The starting design is a 64-residue minibinder set against a SnoaL-like domain-containing protein from Alphaproteobacteria. All structures here are modelled, so every effect on binding is a prediction rather than a measurement.

Target sequence: MNEAIRRRNAGTSRRSALLLPAALASAVTAATAEASPRRRLTLEDRAAIQDLFSAYLWAFDCSDVDGFLDLFTQDAILIGIGRRYETEAAMRDWFLNLLSTRDTAGDVWLHQAGQFRFDGDGSSCVVYAYATHFRLQPATRELGVRSLGYYVNECVKAEGAWKFRRFSINRWDNTTQPWKKPKPWEAPQVE

Starting binder sequence: MTDAELRALSDEEFMRLLERLLKANGMDGMFGMNFSDDDDDDDFDDEDSAELLPVAMRVYASWF

Predicted starting complex, target first:
């Protein structure tokens, strides 16, 4: 299964103007660097990426393992608390065991994401967002936030759909801005 | 160990403990992770590990 789809953006480029009059023919320089940029991240792209996050949260809260797995590329890696889940089977097991933990505890869970920050283009985007886990325990009536976290996720657009290629869930600790730190997938040897 | 004590561990210490608890309970393939065999000659008593594992699982899950 190869997801190595190399998207070639059909951008405007300023080709060498060999047909220019001789007086101007030699002025083709740095302008060509601007002629074929990657497609910009559009408002539509940002909405679609937020829909991707919403689909993940609905899949989690509705116990939909297949809907969860469908949101990832074939080469996706999920990173949580310093551990990597690098296959579909590993991610399926991770997801199902979290649900089993919820159900054994008798908990009700609900998740939200927000404060989205986008750093990328129309093909690939690193997305930062707060991650909030709400828990209700009906037996005790405890209701509250279980953790302060954030996502650092690489999203890619492939075959017309945005999907997670790298997915990370991180604990918030009042540290430096996440976008100034190495991405979790860039430092696999540390943990 | 209590919930508070588990939450005070570093991520690596916590994950190593969880991995040991899973292995002691016959769940060393859980979460689809390849657990290392290189640490933990300190076997838990089956009863102690069976009591702590659910607590550790709830702490782990609370971060997601």
């Amino acid at each position: 299964m190869n997801e190595a789809i190399r998207r070639r953006n059909a951008g405007t480029s300023r080709r060498s103007a060999l047909l220019l009059p001789a007086a101007l023919a030699s002025a083709v320089t740095a302008a060509t660097a601007e002629a074929s940029p990657r497609r910009r991240l559009t408002l539509e792209d940002r909405a679609a990426i937020q829909d991707l996050f919403s689909a993940y949260l609905w899949a989690f809260d509705c116990s939909d393992v297949d809907g969860f797995l469908d949101l990832f590329t074939q080469d996706a890696i999920l990173i949580g608390i310093g551990r990597r889940y690098e296959t579909e089977a590993a991610m399926r097991d991770w997801f199902l065991n979290l649900l089993s933990t919820r159900d054994t505890a008798g908990d009700v869970w609900l998740h939200q994401a927000g404060q989205f920050r986008f750093d990328g283009d129309g093909s690939s985007c690193v997305v930062y967002a707060y991650a909030t886990h709400f828990r209700l325990q009906p037996a005790t009536r405890e209701l509250g936030v279980r953790s302060l976290g954030y996502y650092v996720n690489e999203c890619v657009k492939a075959e017309g759909a945005w999907k997670f290629r790298r997915f990370s869930i991180n604990r918030w600790d009042n540290t430096t801005q996440p976008w100034k730190k190495p991405k979790p997938w860039e430092a696999p040897q540390v943990e | 160990m209590t919930d508070a004590e588990l939450r005070a561990l570093s991520d690596e210490e916590f994950m190593r403990l969880l991995e040991r608890l899973l292995k002691a309970n016959g769940m060393d393939g859980m979460f689809g992770m390849n657990f290392s065999d290189d640490d933990d000659d300190d076997d838990f008593d089956d009863e102690d590990s069976a009591e702590l594992l659910p607590v550790a699982m709830r702490v782990y899950a609370s971060w997601f």

The binder's third helix and tail rest Tyr60, Trp63 and Phe64 on a largely hydrophobic surface that includes target Ile81, Trp94 and Leu98. Its second helix pairs acidic side chains with target Arg83 and Arg171, while a loop lies along target Asn97.

## Mutant 1: R58D

Binder Arg58, in the third helix, rests against target Ala105. Is R58D predicted to be beneficial, detrimental or neutral?

Result: Beneficial, and it is carried forward. Asp58 forms salt bridges with target Arg135 and Arg146, which probably outweigh the like charge of nearby target Asp107. Binder Arg7 and Leu9 also gain backbone hydrogen bonds to target Arg171.

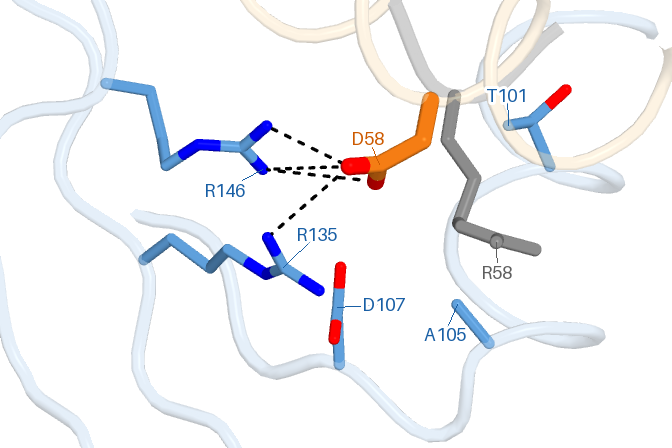
R58D, with the old side chain gray, the new one orange, and target residues including Asp107, Arg135 and Arg146 blue. Throughout, dashed lines are the polar contacts of just the one model drawn; the description keeps to bonds found in a majority of the models.

## Mutant 2: M30R

Binder Met30 lies in the loop against target Asn97. Does M30R strengthen the binder's hold?

Result: No, predicted binding stays roughly where it was, and Met30 remains. Arg30 hydrogen-bonds to target Asn97, apparently an even trade for the packing.

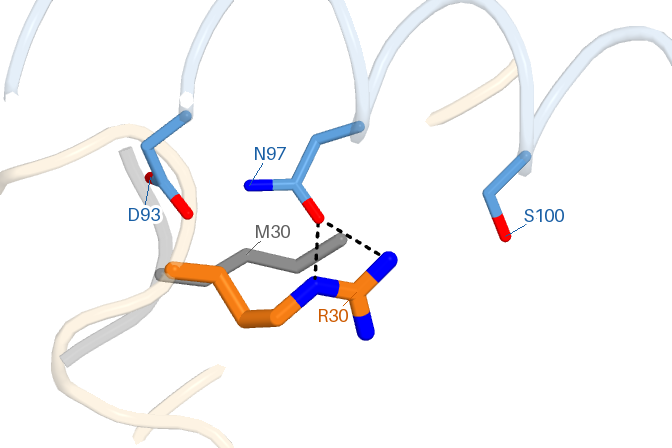
M30R beside target Asp93, Asn97 and Ser100.

## Mutant 3: L9A

Binder Leu9, between the first two helices, hydrogen-bonds through its backbone to target Arg171. Would L9A likely compromise the hold?

Result: Yes, the modelled hold weakens, so Leu9 stays. Ala9 has no stable target contact, and binder Arg7 loses its hydrogen bonds to target Arg146 and Arg171. The leucine side chain may keep this stretch of backbone in position.

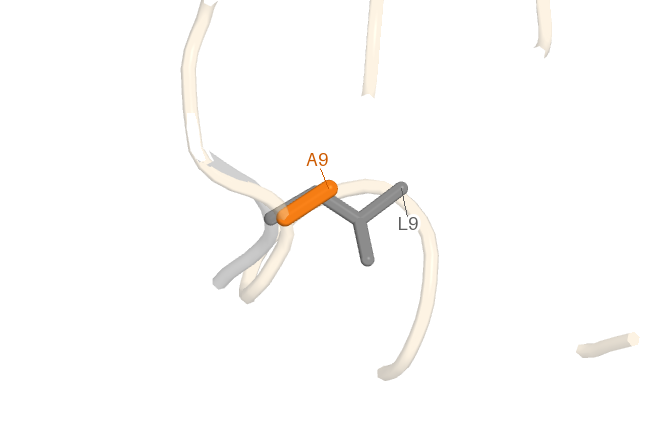
L9A, with the old binder laid onto the new pose and no target residue near enough to draw.

## Mutant 4: Y60F

Binder Tyr60, in the third helix, hydrogen-bonds to target Tyr85 and Trp94 and touches target Leu98. Which label fits Y60F: beneficial, detrimental or neutral?

Result: Neutral in the prediction, and Tyr60 is retained. The phenylalanine loses the hydrogen bonds but still meets target Leu98, suggesting that the ring matters more than the hydroxyl.

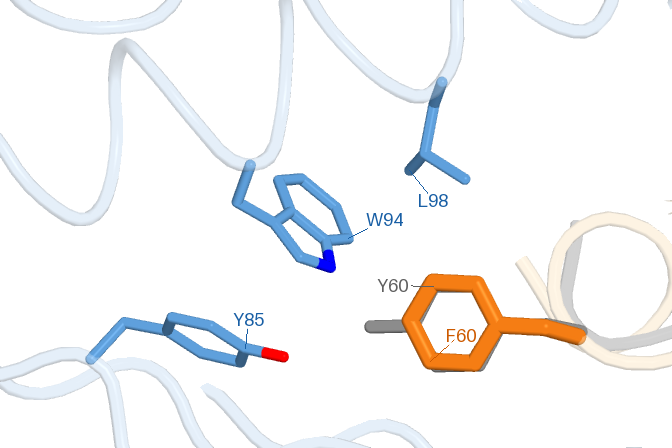
Y60F beside target Tyr85, Trp94 and Leu98.

## Mutant 5: L9H/F64N

Binder Leu9 makes its backbone bond to target Arg171. The binder's terminal Phe64 nestles among target Gly80, Ile81, Trp94, Leu98 and Ile169. Does L9H/F64N strengthen binding?

Result: No, predicted binding gets far weaker, and the pair is dropped. The binder cannot be placed reliably. A small polar asparagine would plausibly fill the hydrophobic pocket poorly, but His9 may share the blame.

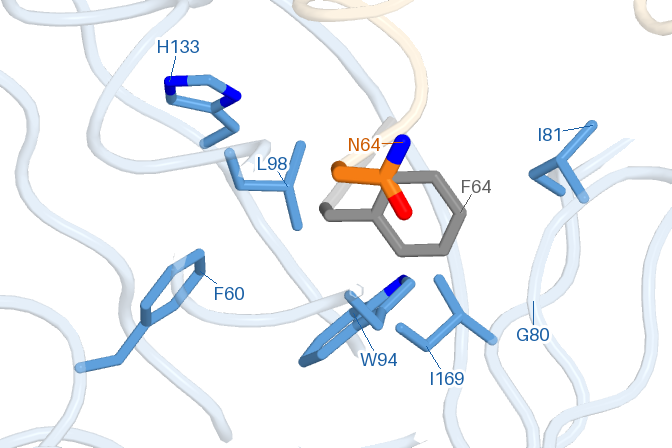
F64N with target residues including Ile81, Trp94, Leu98 and Ile169.

## Mutant 6: M15Y

Binder Met15, in the second helix, leans on target Ile81 and Arg83. Would M15Y likely compromise the hold?

Result: Unlikely; the computed hold stays about the same, and Met15 remains. Tyr15 keeps both contacts and adds a hydrogen bond to the backbone of target Gly80. That bond may merely repay the cost of displacing water.

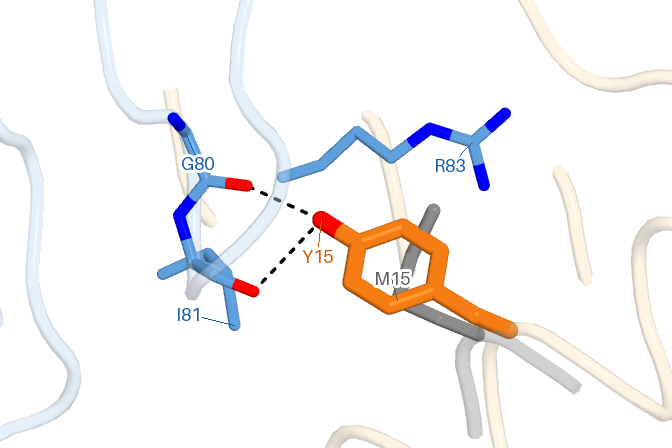
M15Y beside target Gly80, Ile81 and Arg83.

## Mutant 7: E12D

Binder Glu12, also in the second helix, forms a salt bridge with target Arg83. Is E12D beneficial, detrimental or neutral?

Result: It is predicted to be neutral, so Glu12 stays. Asp12 preserves the bridge, suggesting that either length of acid can reach.

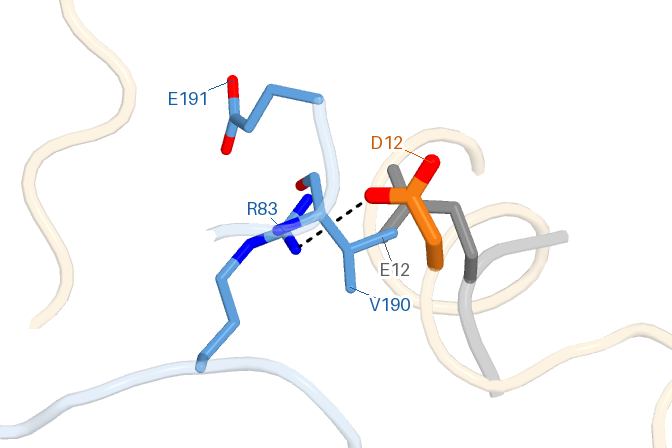
E12D with target Arg83, Val190 and Glu191.

## Mutant 8: L9F/M57F

Binder Leu9 bonds through its backbone to target Arg171, while binder Met57, in the third helix, only grazes target Thr101. Does L9F/M57F strengthen the hold?

Result: No, modelled binding gets weaker, and neither mutation is kept. Both phenylalanines reproduce the old contacts, but binder Asp58 loses its salt bridge to target Arg135. The added bulk may shift the binder, though neither ring can be singled out.

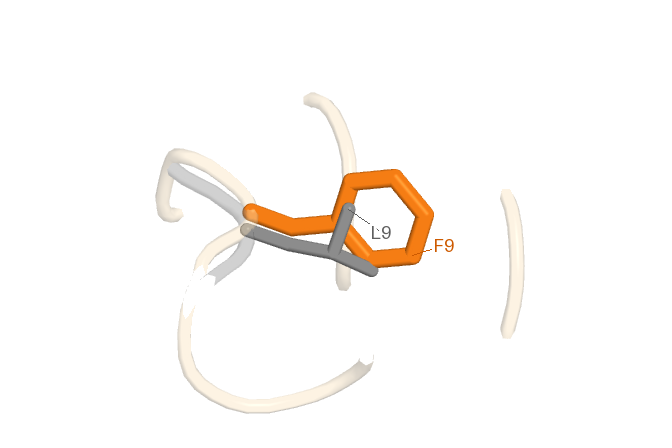
L9F, with no target residue close enough to show.

## Mutant 9: M15Y/W63D

Binder Met15 touches target Ile81 and Arg83. Binder Trp63, ending the third helix, lies against target Ile81 and Arg171. Would M15Y/W63D likely compromise the hold?

Result: Yes, the predicted loss is large, and the pair is discarded. No dependable pose emerges. Because M15Y alone is neutral, W63D is the likely cause: even near an arginine, an acid seems unable to replace the ring's broad packing surface.

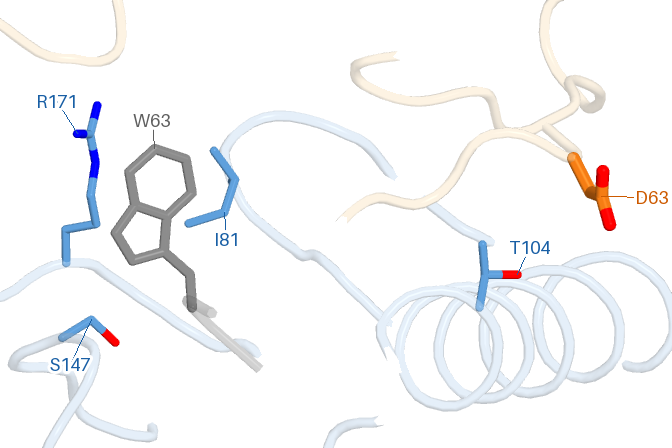
W63D laid onto the earlier design's pose, with target Ile81, Thr104, Ser147 and Arg171.

## Mutant 10: W63Y

In the best design so far, Trp63 still lies against target Ile81 and Arg171. Which label suits W63Y: beneficial, detrimental or neutral?

Result: Beneficial in the model, and it joins R58D. Tyr63 keeps those contacts, touches target Ser147 and hydrogen-bonds to target Arg171. Aromatic packing with a polar tip appears to suit this spot, even though binder Ser62 loses a backbone hydrogen bond to target His133.

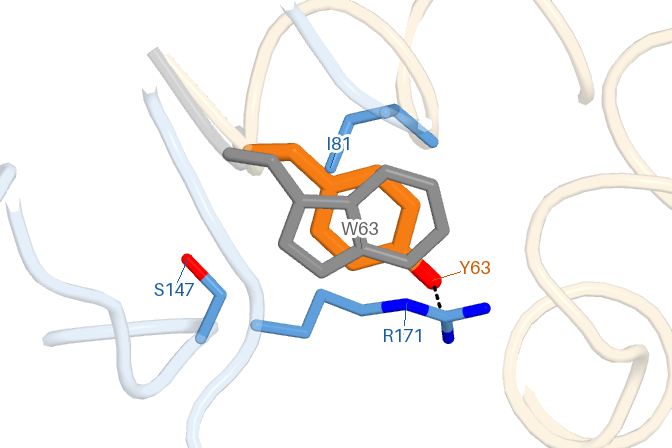
W63Y beside target Ile81, Ser147 and Arg171.

## Mutant 11: F31I/Y63W

Binder Phe31, in the loop, sits against target Asn97 and Leu98. Binder Tyr63 meets target Ile81, Ser147 and Arg171. Does F31I/Y63W strengthen binding?

Result: No, computed binding gets much weaker, and both mutations are set aside. Ile31 touches target Asn97 but not Leu98, and Trp63 packs without the hydrogen bond to target Arg171. Undoing W63Y probably explains some of the loss, and the shorter reach of Ile31 may add to it.

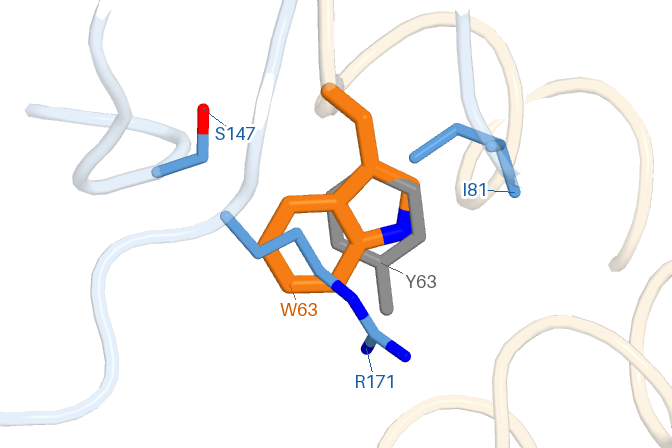
Y63W beside target Ile81, Ser147 and Arg171.

## Mutant 12: V55L

Binder Val55, in the third helix, makes no lasting contact with the target. Would V55L likely compromise the hold?

Result: Unlikely; the hold is expected to stay about the same, and Val55 remains. Leu55 does not engage the target either, which probably explains why this conservative swap matters little.

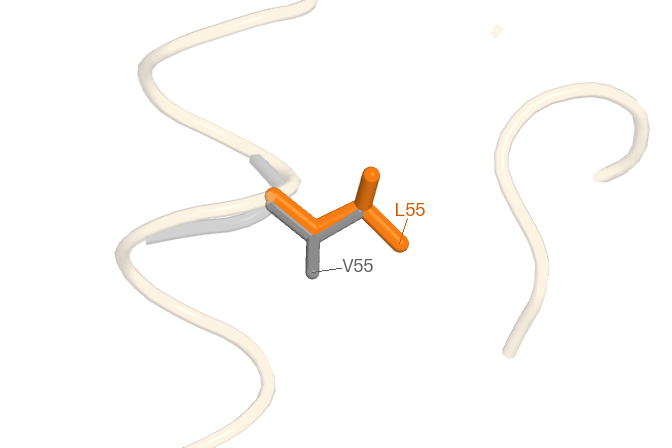
V55L, with no target residue near enough to appear.

## Mutant 13: D58P

Binder Asp58 now forms a salt bridge with target Arg146 and sits near target Asp107. Is D58P beneficial, detrimental or neutral?

Result: Strongly detrimental in the prediction, so Asp58 stays. The binder's placement becomes uncertain. Proline removes the charge and cannot donate a helical hydrogen bond, so it may also distort the helix that presents the binder's Tyr60 and Tyr63.

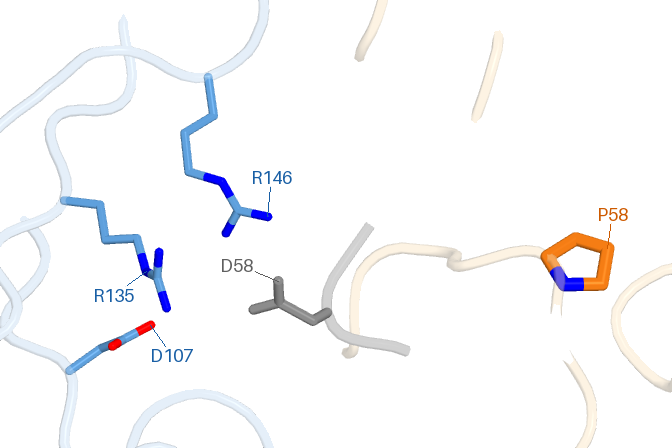
D58P laid onto the earlier design's pose, with target Asp107, Arg135 and Arg146.

## Mutant 14: M30H/Y63D

Binder Met30 touches target Asn97, and binder Tyr63 fits against target Ile81, Ser147 and Arg171. Does M30H/Y63D strengthen the hold?

Result: No, predicted binding gets far weaker, and the pair is not kept. There is no trustworthy pose to inspect. The resemblance to M15Y/W63D points toward the loss of the ring at binder position 63, although His30 is untested alone.

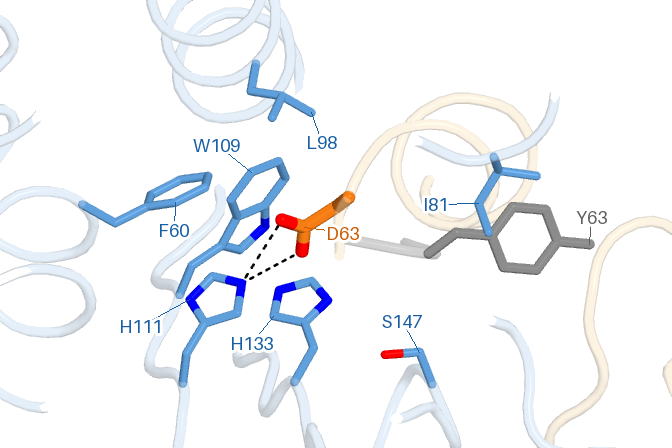
Y63D with target residues including Ile81, Trp109, His111 and His133.

## Mutant 15: D28P/F31Y

In the binder's loop, Asp28 has no consistent target partner, while Phe31 rests on target Asn97 and Leu98. Would D28P/F31Y likely compromise the hold?

Result: Unlikely; the hold is predicted to tighten, and both mutations are carried forward. Tyr31 keeps the packing and adds hydrogen bonds to target Thr101 and, through its backbone, target Asn97. Pro28 finds no steady partner but may stiffen the loop. Either mutation, or both, could be responsible.

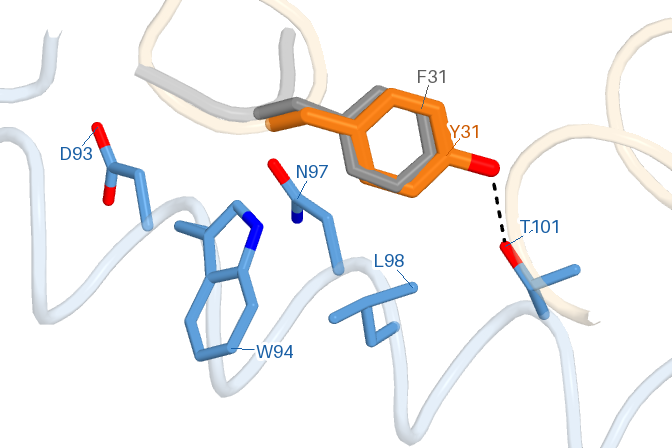
F31Y with target residues including Asn97, Leu98 and Thr101.

## Mutant 16: E19R

Binder Glu19, in the second helix, forms a salt bridge with target Arg83. Which label fits E19R: beneficial, detrimental or neutral?

Result: Detrimental to modelled binding, so the best design so far stands. Arg19 puts a positive charge beside target Arg83, and binder Glu12 also loses its bridge to that residue. Repulsion and lost charge pairing probably outweigh a new backbone hydrogen bond from binder Tyr31 to target Tyr85.

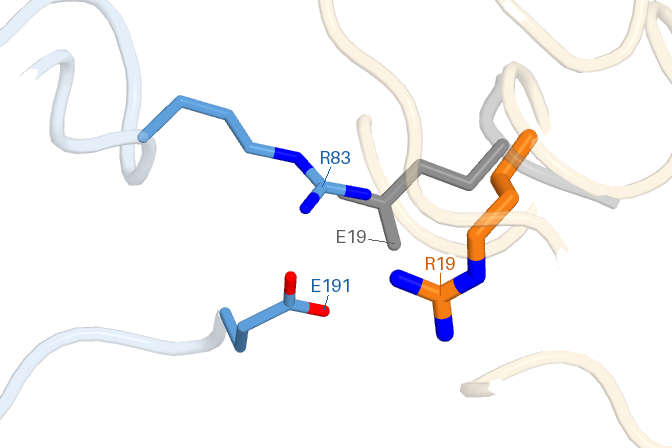
E19R near target Arg83 and Glu191.

## The final design

The overall best design carries D28P/F31Y/R58D/W63Y. It is predicted to bind far better than the starting design, and its interface is modelled with confidence.

Final binder sequence: MTDAELRALSDEEFMRLLERLLKANGMPGMYGMNFSDDDDDDDFDDEDSAELLPVAMDVYASYF

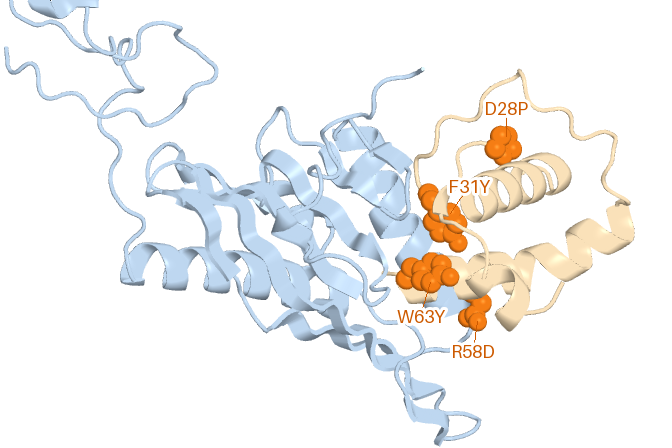
The final complex, with the target pale blue, the binder pale orange and the side chains changed from the start as orange spheres.

## What this target wants

The predictions favor aromatic side chains at the binder's C-terminal end. Phe64 fills the hydrophobic pocket around target Ile81, Trp94 and Leu98. Binder position 63 does best with tyrosine, which both packs and hydrogen-bonds to target Arg171, while binder position 60 accepts tyrosine or phenylalanine.

They also favor acids facing the target's arginines: binder Asp58 toward target Arg135 and Arg146, and binder Glu19, with either acid at position 12, toward target Arg83. In the binder's loops they favor leucine at position 9 and the pairing of Pro28 with Tyr31. Binder positions 15, 30 and 55 each tolerate the single mutation tried, without predicted gain.

On the binder, the models argue against proline at 58, arginine at 19, alanine at 9 and aspartate at 63. Less directly, because the evidence comes from double mutants, they also discourage giving up the rings at 31 and 64.